# Substitutions in a minibinder directed at acylphosphatase

The target was acylphosphatase from Thermococcus kodakarensis, a small enzyme that hydrolyses acyl phosphates. The site addressed by the 91-residue minibinder comprised a glycine-rich loop, the helix following it, a strand residue and a proline-containing loop.

Target sequence: MKRVRAHLRIYGRVQGVGFRWSMSREARKLGVHGWVRNLPDGTVEAVIEGDPERVEALIGWAHQGPPLARVTRVEVKWEEPEGLEGFKVVG

Starting binder sequence: SLTLEEKLELLVKKVKEKGFENASKEGDQFFSLVGEAMEDPEEKKKVKEKILKFLEETPASMKLLKGMLYYGIIIMDDDEEAKKELKKILQ

On the target, the first loop contributed Arg13 and Gln15 to Gly18, the helix Arg20, Trp21, Ser22 and Arg25, the strand Asn38, and the second loop Pro66, Pro67 and Leu68. All structures and binding effects described here were computed rather than measured. Each mutant was built on and compared with the reference, the best design at that point, initially the starting binder. Substitutions always refer to the binder.

## Asp28Glu

With Asp28Glu installed, the design was predicted to be an equivalent binder. Asp28, in helix 2, lay against target Gln15 and hydrogen-bonded to the Gly16 backbone and Asn38. Glutamate kept these interactions, adding packing against Gly16 and a salt bridge to target Arg20. The longer carboxylate was accommodated, but its extra contacts brought no advantage, and aspartate was retained.

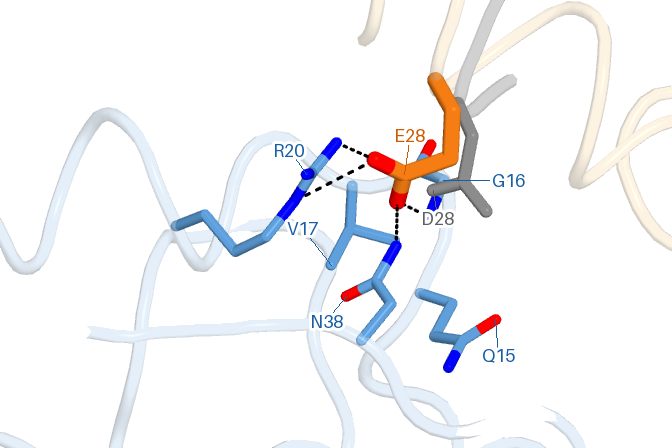
Asp28Glu near target Gln15, Gly16, Arg20 and Asn38, with the old side chain gray, the new one orange and target residues blue. Each close-up shows one of several predicted models, with close polar atoms joined by dashes; a bond that most other predictions lack is treated as absent in the text.

## Tyr71Arg

With Tyr71Arg in place, the binder was predicted to underperform the reference by a wide margin. Tyr71, in helix 4, hydrogen-bonded to target Ser22 and rested against Pro66 and Pro67. The mutant could not be placed reliably on the target. Aromatic rings pair well with proline, and a flexible, charged side chain was probably a poor replacement.

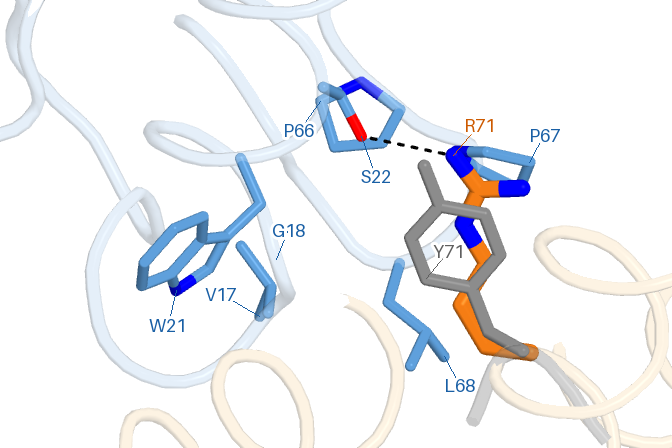
Tyr71Arg with target Trp21, Ser22, Pro66 and Pro67.

## Phe31Gln

The modelled interaction between the target and the Phe31Gln variant suffered. Phe31, in helix 2, covered target Gly16, Val17 and Gly18, whereas glutamine met Gly18 and Trp21. Binder Asp28 gained a hydrogen bond to the Gly18 backbone but lost its packing against Gln15. Glycines leave the backbone accessible to a flat ring, which a polar amide presumably covered less well.

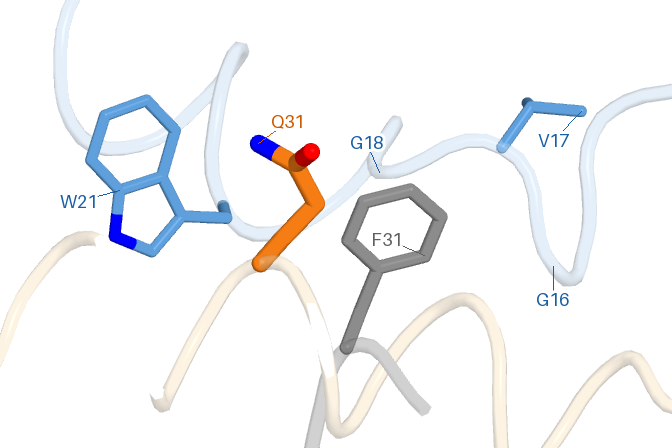
Phe31Gln with target Gly16, Val17, Gly18 and Trp21.

## Glu21Arg

Glu21Arg gave a binder computed to be equivalent to the reference. Glu21, in a binder loop, only grazed target Arg13, and the substitution brought two positive charges close together. The lack of a penalty suggested that these flexible side chains could avoid each other or were screened by solvent.

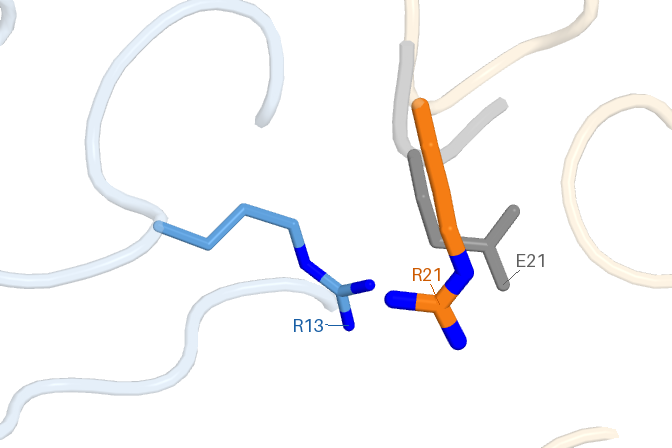
Glu21Arg with target Arg13.

## Phe20Leu + Phe31Gln

With Phe20Leu + Phe31Gln in place, predicted binding fell far below that of the reference. Binder loop residue Phe20 had rested on target Val17, which Phe31 also contacted, and without these rings no dependable binding arrangement emerged. Because Phe31Gln alone had cost less, Phe20Leu probably added to the damage, although it was not tested separately.

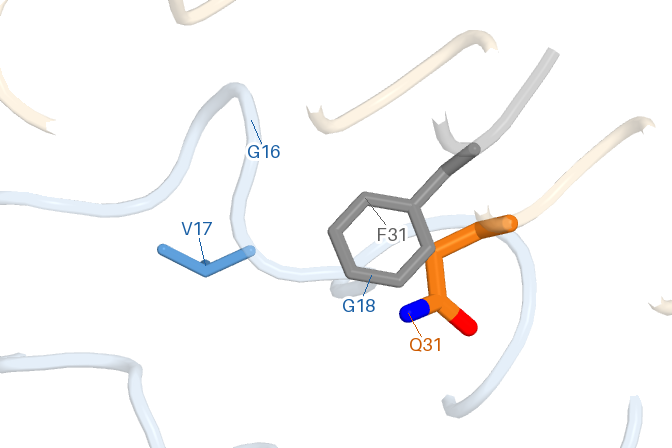
Phe31Gln in the double mutant, with target Gly16, Val17 and Gly18.

## Ile75Met

The computed interaction between the target and the Ile75Met variant benefited. Both side chains at this helix 4 position packed against target Trp21, while binder Asp28 lost its packing against target Gln15 in the mutant. The contacts alone did not explain the gain, though flexible, sulfur-containing methionine may have fitted the indole better than branched isoleucine. This mutant became the reference.

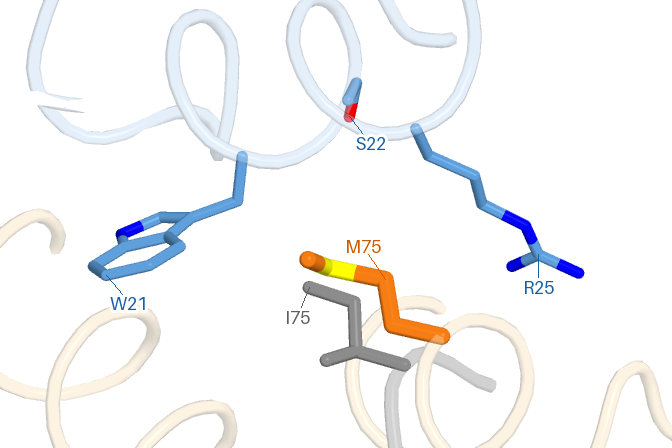
Ile75Met with target Trp21, Ser22 and Arg25.

## Asp28Leu

With Asp28Leu installed, the design was predicted to be a far inferior binder. In the new reference, Asp28 formed a salt bridge to target Arg20 alongside its hydrogen bonds to the Gly16 backbone and Asn38. Leucine merely lay against Gln15 and Gly16, probably leaving the target's polar groups without a partner.

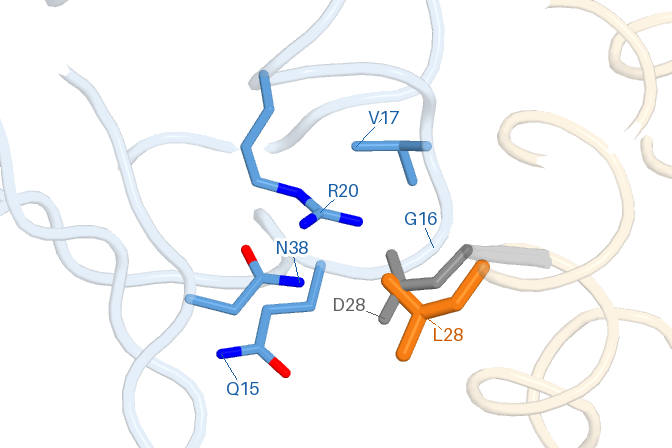
Asp28Leu with target Gln15, Gly16, Arg20 and Asn38.

## Ser24Gln

With Ser24Gln in place, the binder matched the reference in the predictions. Serine and glutamine alike, in helix 2, made only marginal contact with target Gln15 and Gly16, so the longer side chain found no new partner. Binder Phe31 lost its contact with Gly16 at no evident cost.

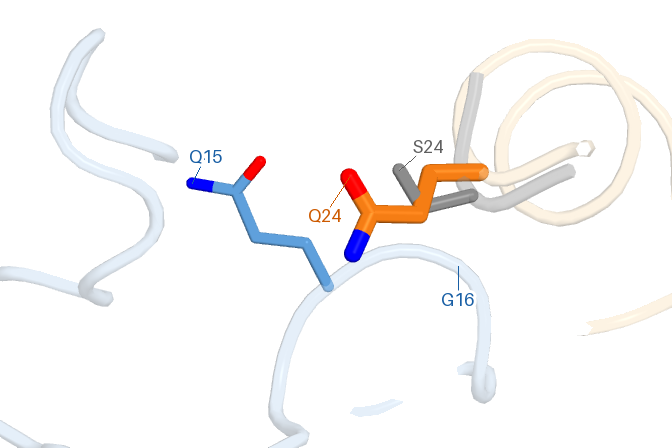
Ser24Gln with target Gln15 and Gly16.

## Phe31Thr

The predicted interaction with the Phe31Thr variant suffered severely. In this reference, Phe31 spanned target Gly16, Val17, Gly18 and Trp21, of which threonine reached only Gly18. Binder Asp28 gained hydrogen bonds to the Val17 and Gly18 backbone, but these apparently could not replace the broad aromatic surface.

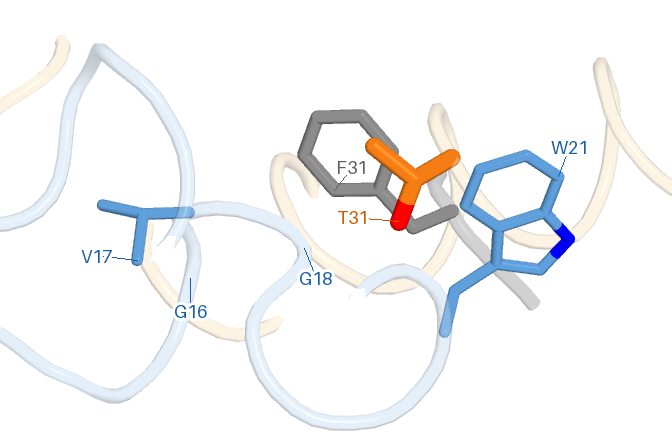
Phe31Thr with target Gly16, Val17, Gly18 and Trp21.

## Phe31Asn

Phe31Asn yielded a design computed to be a much poorer binder. Asparagine scarcely reached target Gly16 to Gly18 and lost Trp21, and a new contact between binder Leu90 and target Leu68 did not compensate. Together with glutamine and threonine, it pointed to a need for a large nonpolar side chain here.

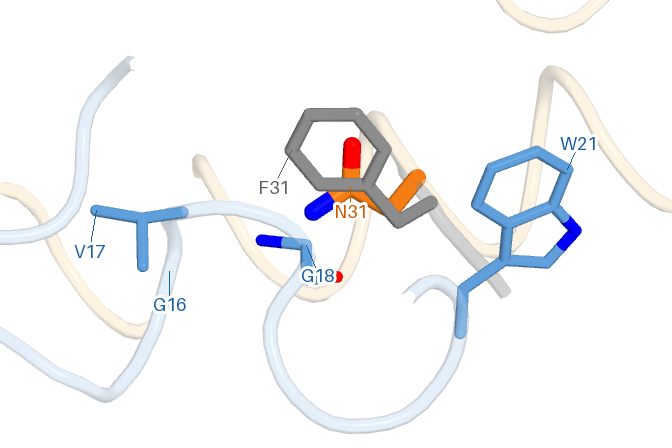
Phe31Asn with target Gly16, Val17, Gly18 and Trp21.

## Ser32Asp

With Ser32Asp in place, the binder was predicted to match the reference. Ser32, in helix 2, lay against target Trp21. Aspartate gave up that contact and only brushed target Arg20, so the opposite charges formed no salt bridge. The reference kept its serine.

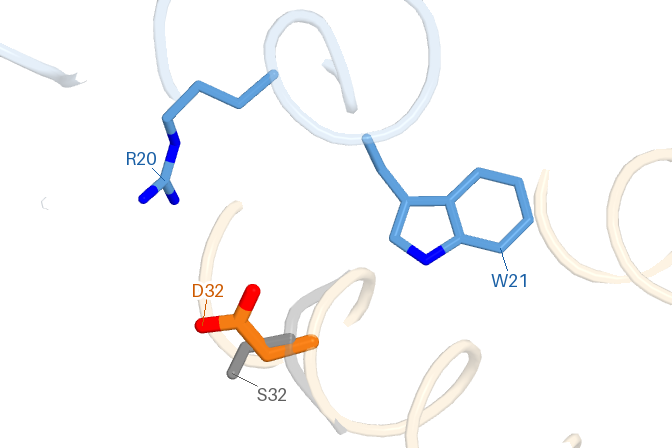
Ser32Asp with target Arg20 and Trp21.

## Gly35Gln

The modelled interaction between the target and the Gly35Gln variant benefited. Gly35, in helix 2, had made no consistent contact, whereas glutamine reached target Trp21 and packed against it. The gain plausibly came from covering more of the indole, and perhaps from glutamine's greater helix propensity. Gly35Gln joined Ile75Met in the reference.

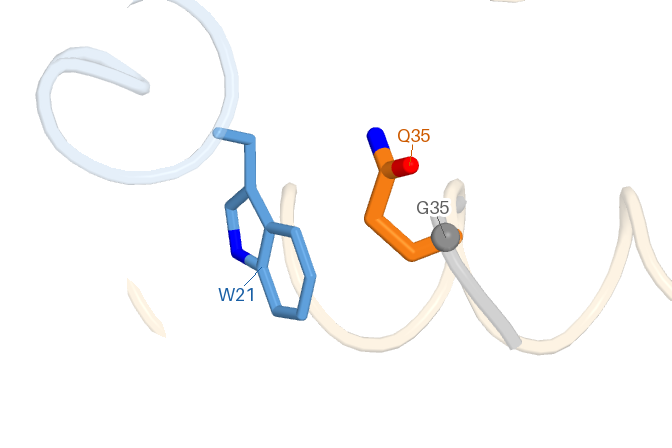
Gly35Gln with target Trp21.

## Leu64Phe

With Leu64Phe installed, the design was expected to bind about equally well. Either residue at this helix 4 position only skimmed target Arg13 and Leu68, and binder Ser24 lost a contact with target Gln15. Extra bulk at this edge of the interface seemed to add nothing.

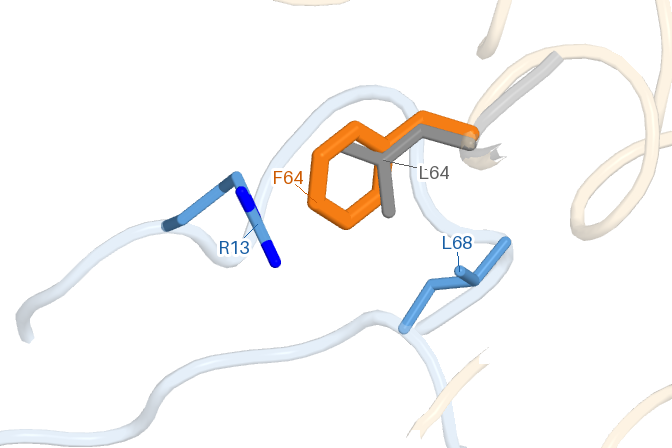
Leu64Phe with target Arg13 and Leu68.

## Asp28Arg

With Asp28Arg in place, the binder greatly underperformed the reference in the calculations. Arginine lay against target Gln15 but lost the polar links to Gly16, Arg20 and Asn38, and Arg20 may have repelled it. Packing of binder Ser24 against target Gln15, and of binder Met75 against target Arg25, also disappeared.

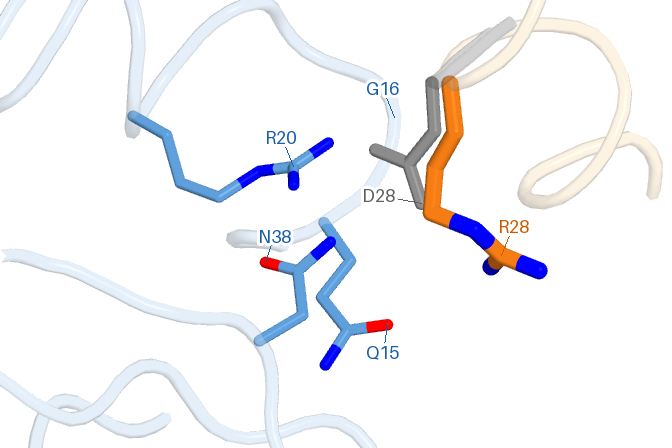
Asp28Arg with target Gln15, Gly16, Arg20 and Asn38.

## Leu86Glu

The predicted interaction with the Leu86Glu variant suffered heavily. Glutamate preserved the contact of this helix 5 position with target Pro67, and changes elsewhere were mixed: binder Asp78, for example, gained a salt bridge to target Arg25, while binder Met75 lost a backbone hydrogen bond to it. The contacts offered no clear explanation, but placing a charge against nonpolar proline probably carried a desolvation cost.

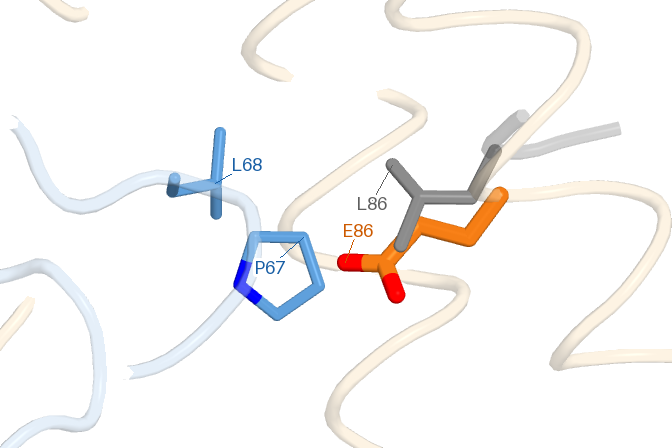
Leu86Glu with target Pro67 and Leu68.

## Leu86Phe

With Leu86Phe installed, the design was predicted to be an inferior binder. Phenylalanine kept leucine's contact with target Pro67 and also reached Leu68, so lost contacts were not the explanation. The rigid ring may have fitted less comfortably, suggesting that shape mattered as well as hydrophobicity.

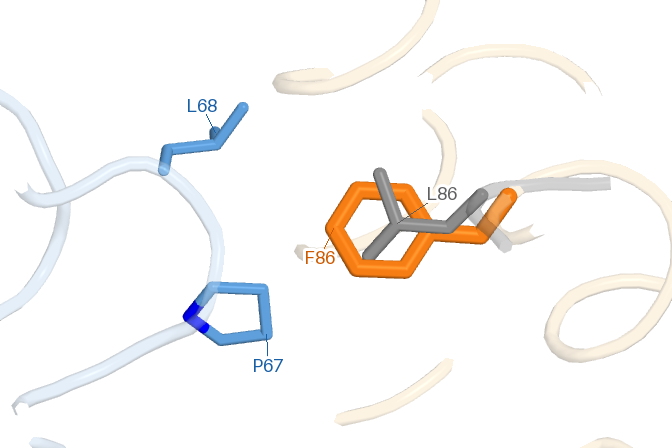
Leu86Phe with target Pro67 and Leu68.

## Leu11Ile + Ser32Asp

With Leu11Ile + Ser32Asp in place, the binder was computed to outperform the reference. Position 11, in helix 1, had no persistent target contact before or after. Whereas Ser32 had only grazed target Arg20 and Trp21, aspartate formed a salt bridge to the former and a hydrogen bond to the latter.

Ser32Asp alone had been neutral, but before Gly35Gln was adopted. The gain could therefore have reflected aspartate's new surroundings, an internal effect of Ile11, or both. Both substitutions were carried forward.

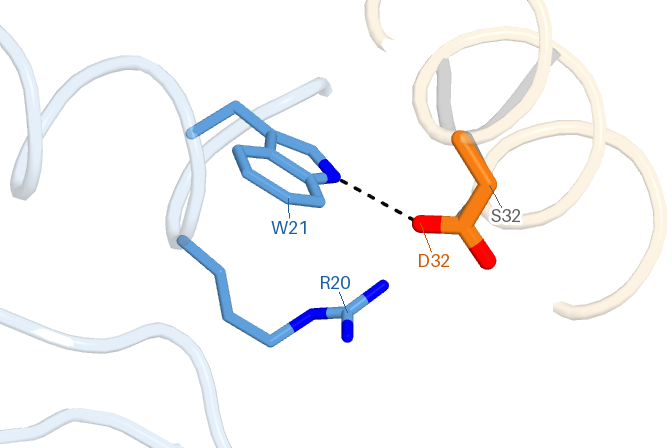
Ser32Asp in the double mutant, with target Arg20 and Trp21.

## Ser24Asn + Gly72Pro

The modelled interaction with the Ser24Asn + Gly72Pro variant suffered greatly. Asparagine kept serine's contact with target Gln15, while position 72, previously without a stable contact, just reached target Trp21. Binder Phe31, Val34 and Met38 gained packing against Trp21, but Asp32 lost its hydrogen bond to it. Distortion of helix 4 by proline was a plausible cause, though neither substitution was tested alone.

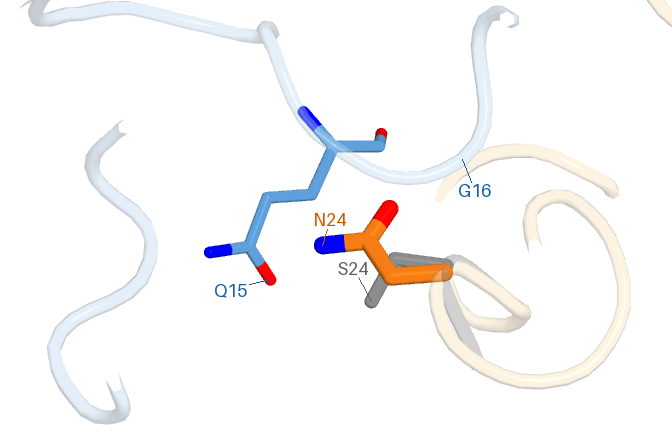
Ser24Asn in the double mutant, with target Gln15 and Gly16.

## Asp28Ser + Leu86His

With Asp28Ser + Leu86His installed, the design was predicted to be a weaker binder. Serine preserved the hydrogen bonds to target Gly16 and Asn38 but not the salt bridge to Arg20, while histidine, like leucine, contacted target Pro67. The retained hydrogen bonds may explain why the loss was milder than with leucine or arginine at position 28, but the two substitutions' effects could not be separated.

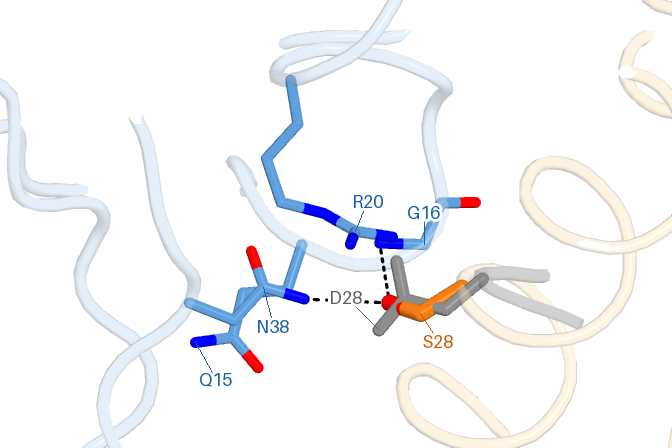
Asp28Ser in the double mutant, with target Gln15, Gly16, Arg20 and Asn38.

## Leu11Ile + Ser32Asp + Gly35Gln + Ile75Met

The best design in the series carried Leu11Ile + Ser32Asp + Gly35Gln + Ile75Met. It was predicted to bind far better than the starting binder, through a confidently modelled interface.

Final binder sequence: SLTLEEKLELIVKKVKEKGFENASKEGDQFFDLVQEAMEDPEEKKKVKEKILKFLEETPASMKLLKGMLYYGIIMMDDDEEAKKELKKILQ

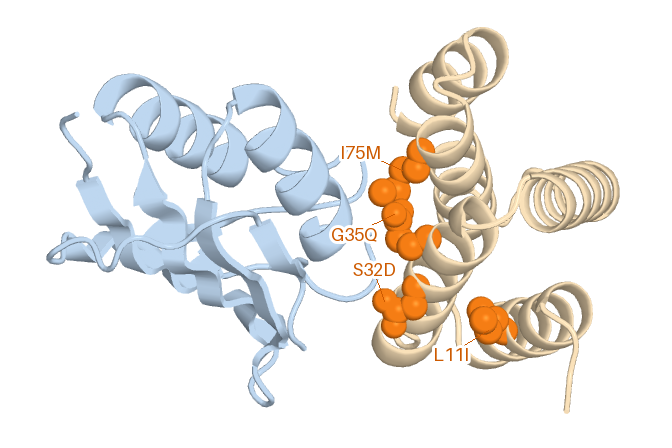
The final complex, with the target pale blue, the binder pale orange and side chains differing from the start as orange spheres.

At the target's glycine-rich loop, the predictions favored a carboxylate at binder position 28, able to engage Gly16, Arg20 and Asn38, and phenylalanine at position 31, probably supported by Phe20. Against the target's prolines they favored Tyr71, which also hydrogen-bonded to target Ser22, and the aliphatic Leu86, with the untested Leu90 alongside. Around target Trp21 they favored Met75 and Gln35 for packing, together with Asp32 when accompanied by Ile11. Binder positions 21, 24 and 64 tolerated the single substitutions tried, without benefit.

The predictions argued against leucine or arginine at position 28, smaller polar residues at 31, arginine at 71, an acidic or bulkier residue at 86 and, tentatively, proline at 72. Overall, they favored a binder that offered acidic partners to target Arg20 while covering the glycine-rich loop, Trp21 and the prolines with closely fitting, uncharged side chains.